The target is the N-acetyltransferase domain of mycothiol acetyltransferase from Renibacterium salmoninarum: ISLRSFVPDQDEAAWLAVNAAAFAHHPEQGETSLADLKSLMEEQWFDAAGFLLAVDETDQIMGFHWTKIHAAPAGHQAIGEVYVVGIAPAAQGKGLGKALTLAGIDYLQKKGLSSIMLYVDADNTAAVSLYQSLGFARWDADTMYSYPSATNSNNKFQ

The starting binder is a nanobody (VHH): EVQLLESGGGLVQPGGSLRLSCAASGFTVSRKYMSWVRQAPGKGPEWVSGIEDGDGKTYYADSVKGRFTISRDNSKNTLYLQMNSLRAEDTAVYYCAKILKINYRKEIDYRGQGTLVTVSS

Predicted structure:
């Protein structure tokens, strides 16, 4: 399994398929359409280089980590986000989720971001345990989590 | 630059009607999931209605279903909320919101300053 970036006008159909499979357990969602994806790709924050794909030797997508950078108001730091992480059912249980999460965090840190956040449902105990094991701490009642800076700064969010 | 400007609020008697407008600029309304959200005094925000990008399928909170209608006019890049059979509990500041939607998650990207609707005898 190797990492590469999402390529606009090439990877849409394959990503939509793996995303639907990865999120099929949600009763309301997991059906992100091509129109939904294209709408997000139009956003000014969209950055294909930070949309990481884990692929096998035949270039089949086994998992992904889509990162997002929130622009900050003047005089404040931008905040990175672990936006969407998905693992193909056949690739689950093999540590790929942790590897992809770390790869996206690495990408955001190399962009100079010292603060990284994510959202996760509180009842998703496996994902919560994973993020806590990586150093994320609970931020607020909306299950928002923040990643401490690797550069000795304290990213304590009240 | 994304801008959303709500208008059409005011004072209305119970049972009355109002039509809210939201003029959008900096993006195309029909290409985004758009919503109306309201906030009553002393309460948290409440989602009211949404309209999907593309084909424009509509959704409503149970509290307004059958009374409110969301729509858009793509030639004017404007979102609307037709509110009929208004009740005192509909009193709130109404916000037009541009929504980022991915999988099961929806989040407000931008919202306007809001327009006040007061339903009172």
């Amino acid at each position: 399994i190797s990492l590469r970036s999402f390529v606009p006008d090439q990877d849409e159909a394959a990503w939509l398929a793996v995303n639907a499979a990865a999120f099929a357990h949600h009763p309301e969602q997991g059906e992100t359409s091509l129109a939904d994806l294209k709408s997000l790709m139009e956003e000014q924050w969209f950055d294909a280089a930070g949309f990481l794909l884990a692929v096998d030797e035949t270039d089949q997508i086994m998992g992904f980590h889509w990162t997002k950078i929130h622009a900050a108001p003047a005089g404040h730091q931008a905040i990175g986000e672990v936006y969407v992480v998905g693992i193909a059912p056949a690739a689950q249980g093999k540590g790929l989720g942790k590897a992809l999460t770390l790869a996206g965090i690495d990408y955001l840190q190399k962009k100079g971001l010292s603060s990284i956040m994510l959202y996760v449902d509180a009842d998703n105990t496996a994902a919560v345990s994973l993020y806590q094991s990586l150093g994320f701490a609970r931020w607020d009642a909306d299950t928002m989590y923040s990643y401490p800076s690797a550069t000795n700064s304290n990213n304590k969010f009240q | 630059e994304v801008q959303l400007l709500e208008s059409g609020g005011g004072l209305v008697q119970p049972g009355g009607s109002l039509r809210l407008s939201c003029a959008a600029s900096g993006f195309t309304v029909s290409r985004k999931y758009m919503s109306w959200v309201r906030q009553a005094p002393g309460k948290g925000p409440e989602w009211v209605s949404g309209i999907e990008d593309g084909d424009g399928k509509t959704y409503y909170a149970d509290s307004v279903k059958g009374r409110f209608t969301i729509s858009r006019d793509n030639s004017k890049n404007t979102l609307y909320l037709q509110m009929n059979s208004l009740r005192a509990e509909d009193t709130a500041v109404y916000y037009c919101a541009k929504i980022l939607k991915i999988n099961y998650r929806k989040e407000i990207d931008y919202r306007g300053q809001g327009t006040l609707v007061t339903v009172s005898s």

The site spans target helices carrying Phe23, Asp36, Ser39, Leu40 and Glu42, loop residues such as Thr32, Glu43 and Trp45, and strands bearing Lys68, Glu81, Tyr83 and Tyr119. The nanobody meets it mainly through its CDR1 and CDR3 loops. Numbering is sequential along each chain and follows no antibody scheme.

Every structure and binding verdict here comes from computation, with no experiment behind it. Each mutant is built on the best design so far, the incumbent, and compared with it.

## Mutant 1: R31K

Following R31K, the complex is predicted to be less stable, though with some doubt. In the incumbent, CDR1 residue Arg31 forms a salt bridge with target Glu42 and a backbone hydrogen bond to target Ser39. Lysine keeps the charge, but the mutant cannot be placed reliably. Arginine's longer reach and broader charged group may suit this bridge better.

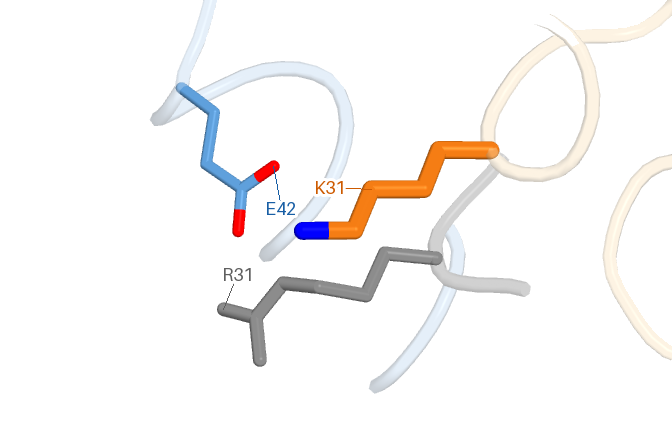
R31K beside target Glu42, with the old side chain in gray, the new one in orange and the target in blue. These views use one predicted model apiece and draw its polar contacts as dashes; the text follows the consensus of the predictions, so the two can differ.

## Mutant 2: E107K

The predicted affinity conferred by E107K trails that of the incumbent. Glu107, in CDR3, pairs with target Lys68, and reversing its charge removes that salt bridge. Lysine may gain nothing to offset the loss, although the modelled complex is too uncertain to show where it goes.

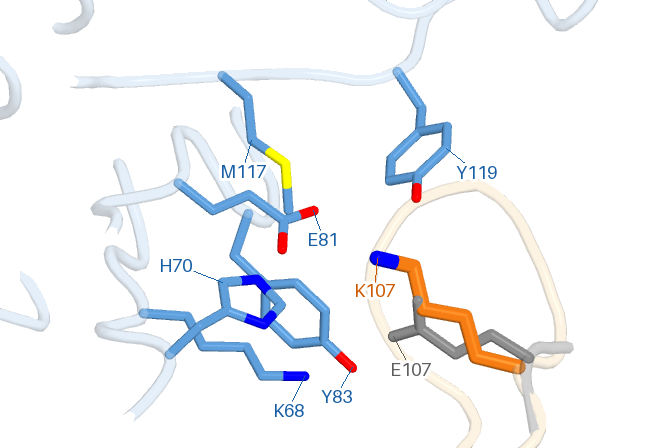
E107K laid onto the incumbent's pose, near target Lys68, Glu81, Tyr83 and Tyr119.

## Mutant 3: L100I

Benchmarked against the incumbent, L100I ranks about equally for predicted binding. Leu100 in CDR3 rests against target Leu40, Glu43 and Trp45, whereas isoleucine meets Leu40 and Tyr83 in a shifted pose.

The shift brings binder Glu107 against target Tyr119 and lets binder Asp109 bond with target Trp45 and Lys68. In exchange, binder Ile102 leaves target Leu40, and binder Arg105 loses target Glu81 and Tyr83. Gains and losses appear to cancel, and Leu100 stays.

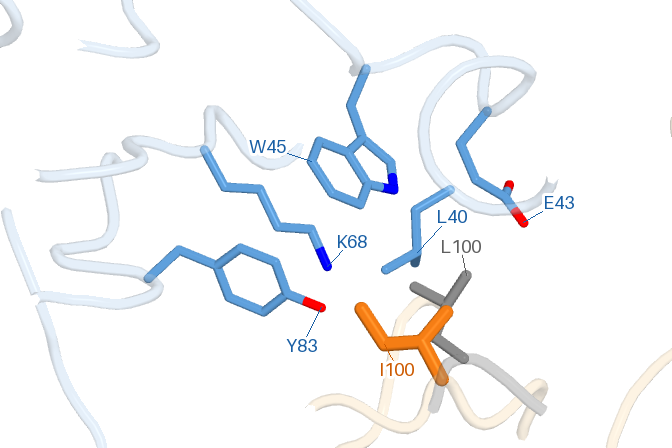
L100I among target Leu40, Glu43, Trp45, Lys68 and Tyr83.

## Mutant 4: I102V and R105D

For I102V with R105D, the predicted call is reduced binding. In the incumbent's CDR3, Ile102 nestles against target Leu40, Tyr83 and Val84, while Arg105 pairs with target Glu81 and lies along Tyr83 and Tyr119. Valine offers less hydrophobic surface, and aspartate brings a negative charge toward an acid. Either could hurt, and no dependable structure emerges to tell them apart.

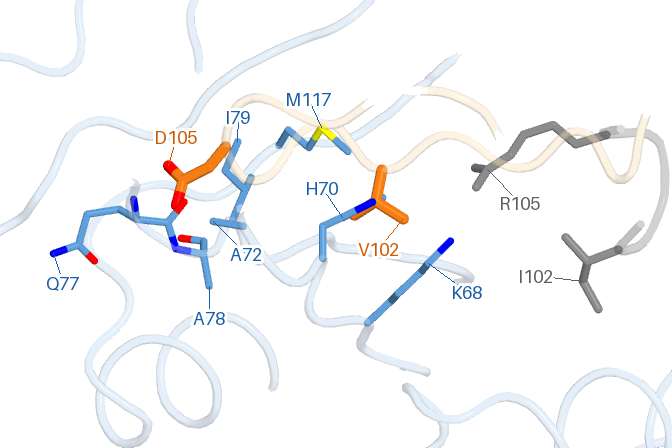
I102V and R105D superimposed on the incumbent's pose, with target Lys68, His70, Ile79 and Met117.

## Mutant 5: N103Y and R105Q

With N103Y and R105Q on the binder, computed affinity decreases relative to the incumbent. Asn103 in CDR3 hydrogen bonds to target Asn19 and Thr32 and touches Phe23. Tyrosine is probably too large to reproduce those bonds, and neutral glutamine cannot replace the salt bridge from binder Arg105 to target Glu81. The mutant's placement is uncertain, as is each edit's share of the loss.

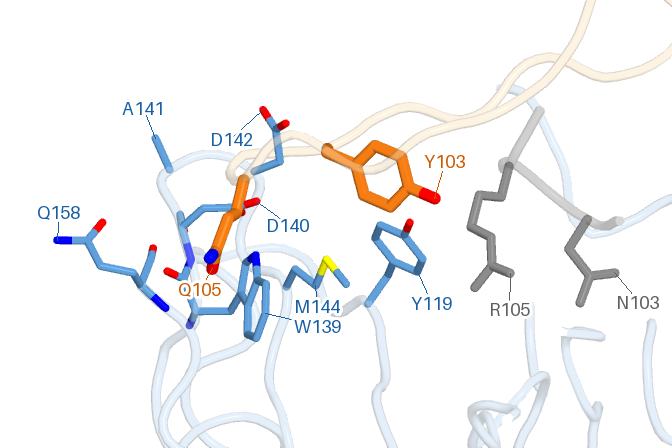
N103Y and R105Q overlaid on the incumbent's pose, with target Tyr119, Trp139, Asp140 and Met144.

## Mutant 6: E107Q and D109R

Modelling E107Q with D109R against the target places the pair below the incumbent. Asp109 in CDR3 sits near the like charge of target Glu43, so arginine looks attractive on paper. Glutamine at 107, however, gives up the salt bridge to target Lys68. Without a trustworthy pose, it is unclear whether the arginine does harm or simply fails to compensate.

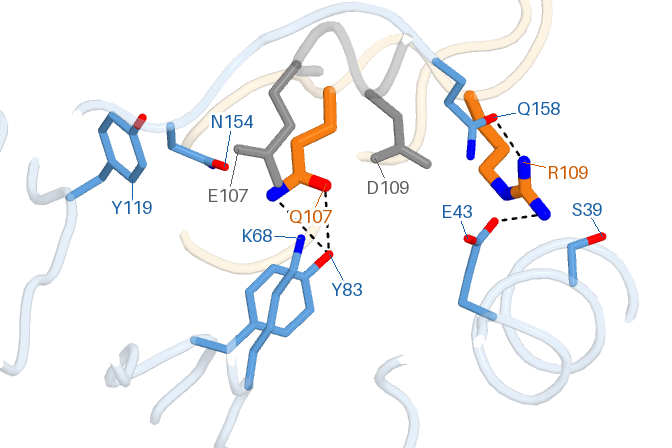
E107Q and D109R with target Ser39, Glu43, Lys68, Tyr83 and Tyr119.

## Mutant 7: K32N

Following K32N, the modelled complex is less stable. Lys32 in CDR1 hydrogen bonds to both the backbone and the side chain of target Ser39, and forms a salt bridge with target Glu43. Asparagine is shorter and uncharged, so it probably cannot serve these partners together. The mutant finds no clear seat on the target.

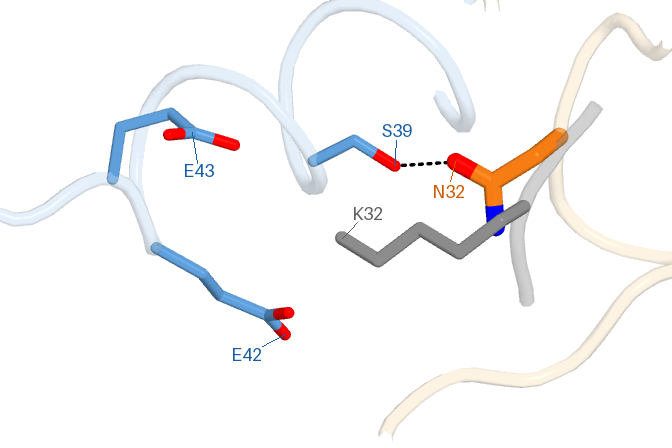
K32N facing target Ser39, Glu42 and Glu43.

## Mutant 8: L100K and N103F

The affinity expected from L100K with N103F falls short of the incumbent's. Lysine puts a charge where binder Leu100 lies against target Leu40, Glu43 and Trp45. Phenylalanine has no polar group to renew the side-chain hydrogen bonds from binder Asn103 to target Asn19 and Thr32. Their loss is a plausible cost, but the edits come together and the resulting geometry is unresolved.

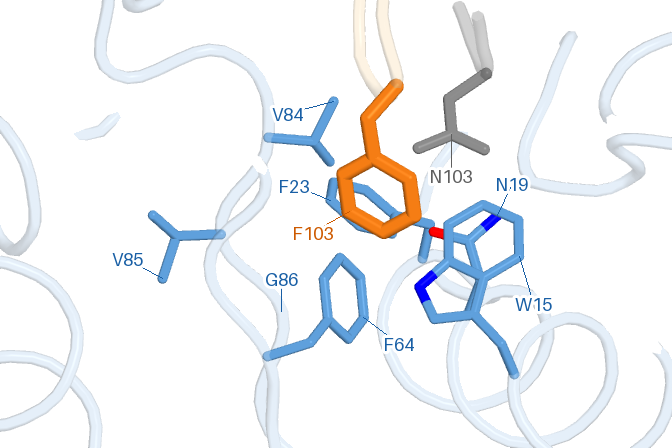
N103F laid onto the incumbent's pose, near target Trp15, Asn19, Phe23 and Val84.

## Mutant 9: K32H

Set against the incumbent, K32H ranks lower for predicted binding. Histidine can form hydrogen bonds, but it is mostly neutral and lacks lysine's flexible reach toward target Ser39 and Glu43. As with asparagine, no convincing pose results, which suggests that polarity alone is not enough at binder position 32.

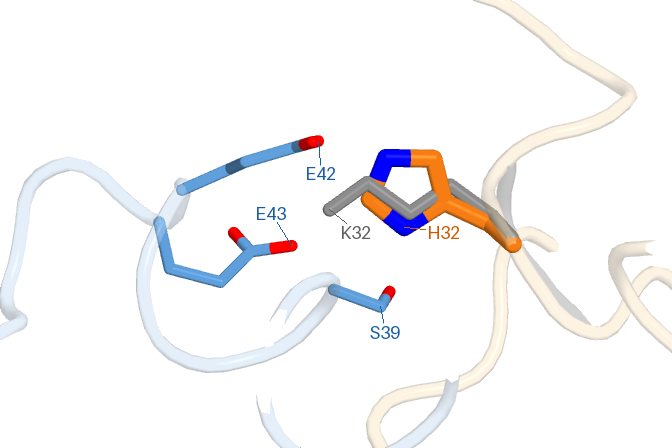
K32H superimposed on the incumbent's pose, beside target Ser39, Glu42 and Glu43.

## Mutant 10: D53A and E107R

For D53A with E107R, the prediction is greatly enhanced binding. Asp53 in CDR2 lies close to target Asp36, and alanine removes that pairing of like charges while making no lasting contact itself. At binder position 107, arginine trades glutamate's bridge to target Lys68 for one to Glu81, and also leans on target Tyr119. Binder Lys101 now presses against target Asp36, although binder Glu52 also comes near that acid.

Relieved repulsion and the new arginine contacts may both contribute, since neither edit is tested alone. The earlier E107K result suggests that positive charge at 107 is not sufficient by itself. Both edits are carried forward in the new incumbent.

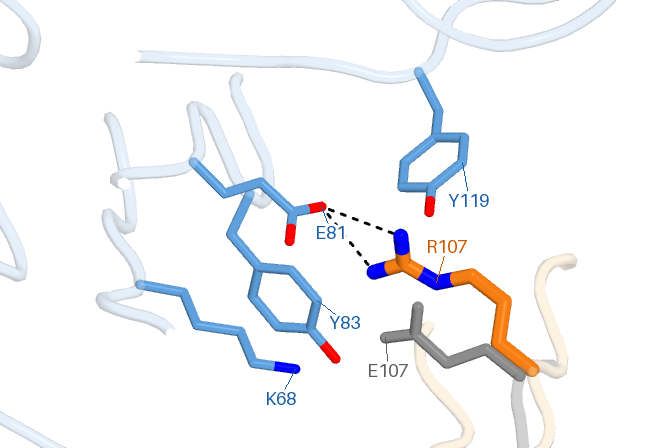
E107R among target Lys68, Glu81, Tyr83 and Tyr119.

## Mutant 11: K98Y and K101N

With K98Y and K101N on the binder, predicted affinity drops sharply relative to the new incumbent. Both CDR3 lysines form salt bridges, Lys98 with target Glu43 and Lys101 with target Asp36. The neutral replacements can make neither, and the mutant has no well-defined pose. This acidic stretch of the target seems to need positive partners, though the two lysines' contributions cannot be separated.

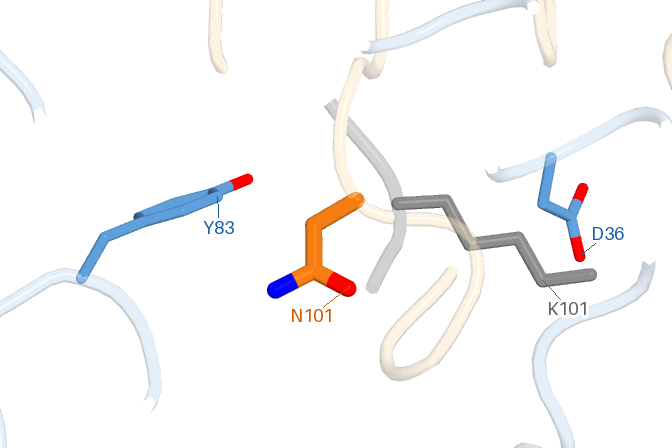
K101N overlaid on the incumbent's pose, with target Asp36 and Tyr83.

## Mutant 12: K32N

Modelling K32N, this time alongside Ala53 and Arg107, places it far below the incumbent. Here binder Lys32 bridges to both Glu42 and Glu43 of the target while keeping its hydrogen bonds to Ser39. Asparagine again leaves the complex poorly determined. The gains made elsewhere apparently do not make this CDR1 network dispensable.

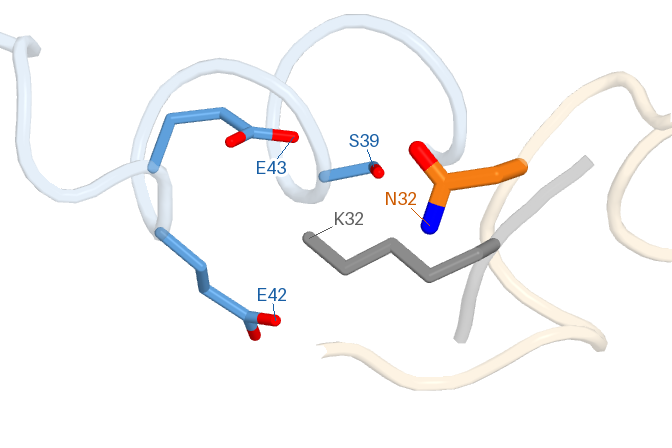
K32N next to target Ser39, Glu42 and Glu43.

## Mutant 13: Y104D and R107Y

Following Y104D and R107Y, the complex is predicted to be much less stable. The ring of Tyr104 in CDR3 lies against target Phe23 and His26, a surface that small, charged aspartate would cover poorly. Tyrosine at 107 might still meet target Tyr119, but it cannot form a salt bridge with target Glu81. Both explanations are inferences, as the mutant cannot be positioned with confidence.

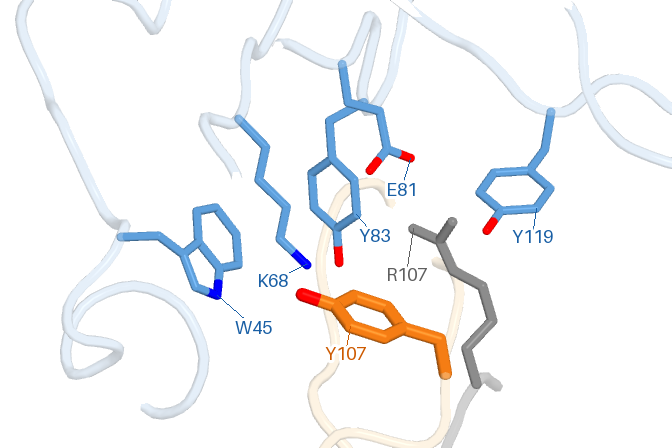
R107Y laid onto the incumbent's pose, near target Lys68, Glu81, Tyr83 and Tyr119.

## Mutant 14: K32S

The computed affinity conferred by K32S lags far behind the incumbent's. Serine only grazes target Glu43, and lysine's bonds to target Ser39, Glu42 and Glu43 are gone. The effects spread to CDR3, where Lys101 loses target Asp36 and Leu100 exchanges target Glu43 for Tyr83.

Binder framework residues Trp47 and Tyr59 pick up contacts with target Tyr145 and Tyr147, respectively. That added packing appears to be a poor substitute for the lost charge pairs.

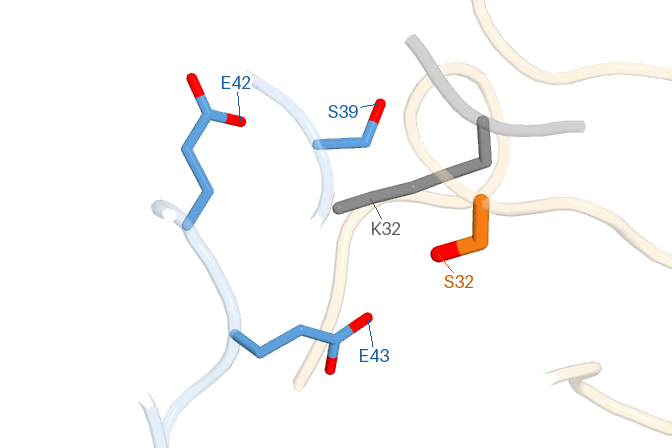
K32S with target Ser39, Glu42 and Glu43.

## Mutant 15: L100F and I102L

Compared with the incumbent, the mutant carrying L100F and I102L ranks far lower for predicted binding. Binder Leu100 touches target Glu43 and Trp45, and binder Ile102 fits among target Thr32, Leu40, Tyr83 and Val84. Both replacements remain hydrophobic, so shape is the likelier problem: phenylalanine adds bulk, and leucine moves a branch point. No reliable structure shows which matters more.

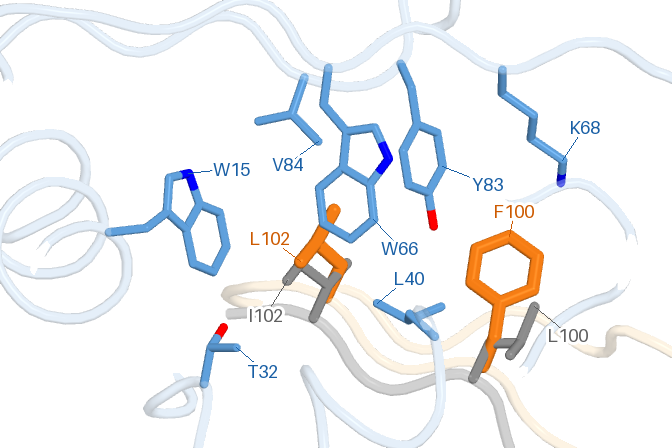
L100F and I102L amid target Trp15, Leu40, Trp66, Tyr83 and Val84.

## Mutant 16: R31Y and R107I

For R31Y with R107I, the predicted call is weaker binding. The pose shifts, yet binder Tyr31 keeps the backbone hydrogen bond to target Ser39, and binder Ile107 still rests on target Tyr119. What disappears are the arginines' salt bridges to target Glu42 and Glu81. This points to charge pairing as the missing ingredient, without showing which bridge is worth more.

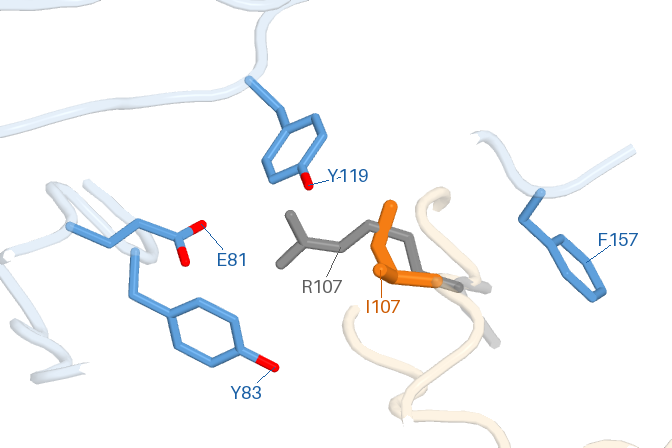
R107I beside target Glu81, Tyr83, Tyr119 and Phe157.

## Mutant 17: R31E and I102L

With R31E and I102L on the binder, expected affinity falls steeply relative to the incumbent. Glutamate at 31 would face target Glu42 with a like charge in place of a salt bridge. Leucine at 102 may disturb the fit against target Leu40, Tyr83 and Val84. The pose is indeterminate, and because I102L again has a companion edit, its own cost remains unknown.

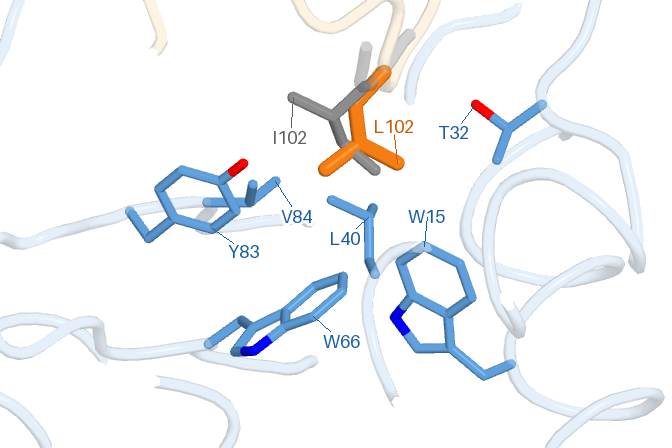
I102L among target Thr32, Leu40, Trp66, Tyr83 and Val84.

## Mutant 18: L100E

Modelling L100E against the target places it above the incumbent. The pose shifts, and where leucine touches target Glu43 and Trp45, glutamate lies along target Leu40 and Tyr83. Its carboxylate forms a salt bridge with target Lys68 and a hydrogen bond with Tyr83.

Isoleucine reaches the same packing partners in the starting design without a gain, so the polar bonds are the likely benefit. Target Lys68 also regains an acidic partner, which it loses with E107R. L100E is carried forward.

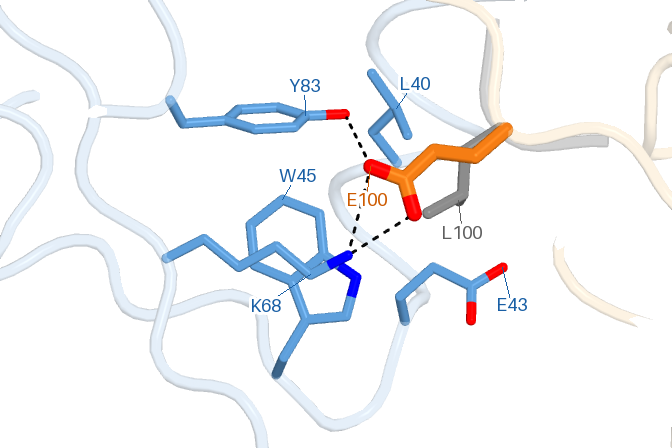
L100E with target Leu40, Glu43, Trp45, Lys68 and Tyr83.

## The final design and what the target favors

The best design overall carries D53A, L100E and E107R: EVQLLESGGGLVQPGGSLRLSCAASGFTVSRKYMSWVRQAPGKGPEWVSGIEAGDGKTYYADSVKGRFTISRDNSKNTLYLQMNSLRAEDTAVYYCAKIEKINYRKRIDYRGQGTLVTVSS

Its predicted binding is far better than that of the start, and its modelled interface is moderately confident.

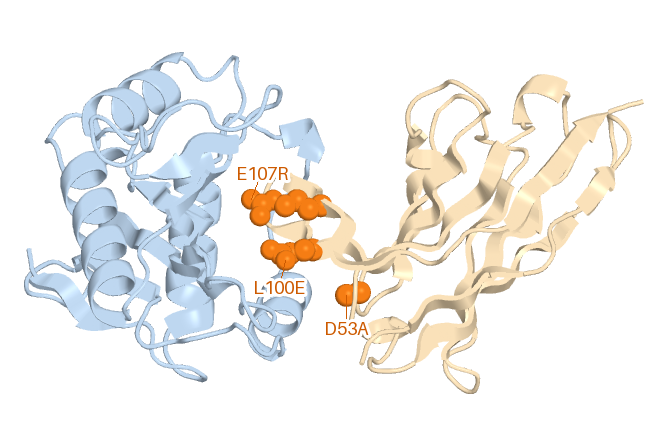
The whole final complex, with the target in pale blue, the binder in pale orange and the side chains of D53A, L100E and E107R as orange spheres.

The predictions favor long, positive side chains along the target's acidic stretch. Binder Lys32 is the clearest case, engaging target Ser39, Glu42 and Glu43, with asparagine, histidine and serine all falling short. Binder Arg31, Lys98 and Lys101 pair with target Glu42, Glu43 and Asp36, respectively, though their support comes mostly from paired edits.

Against the target's strands, the predictions favor side chains that combine packing with a matched charge: binder Glu100 for target Lys68 and Tyr83, and binder Arg107 for target Glu81 and Tyr119. Between them, the binder retains hydrophobic Ile102, compact hydrogen-bonding Asn103, aromatic Tyr104, and Arg105, which now bonds to the backbone of target Tyr83. Every mutant altering one of these four ranks lower, although none isolates it.

The predictions argue against removing salt bridges without replacing them, and more tentatively against bulky rings at binder positions 100 and 103 or acids facing the target's acids. Small, neutral Ala53 fits that last pattern. Binder Glu52 and Asp109 still lie near target Asp36 and Glu43, and the effect of changing either alone is untested.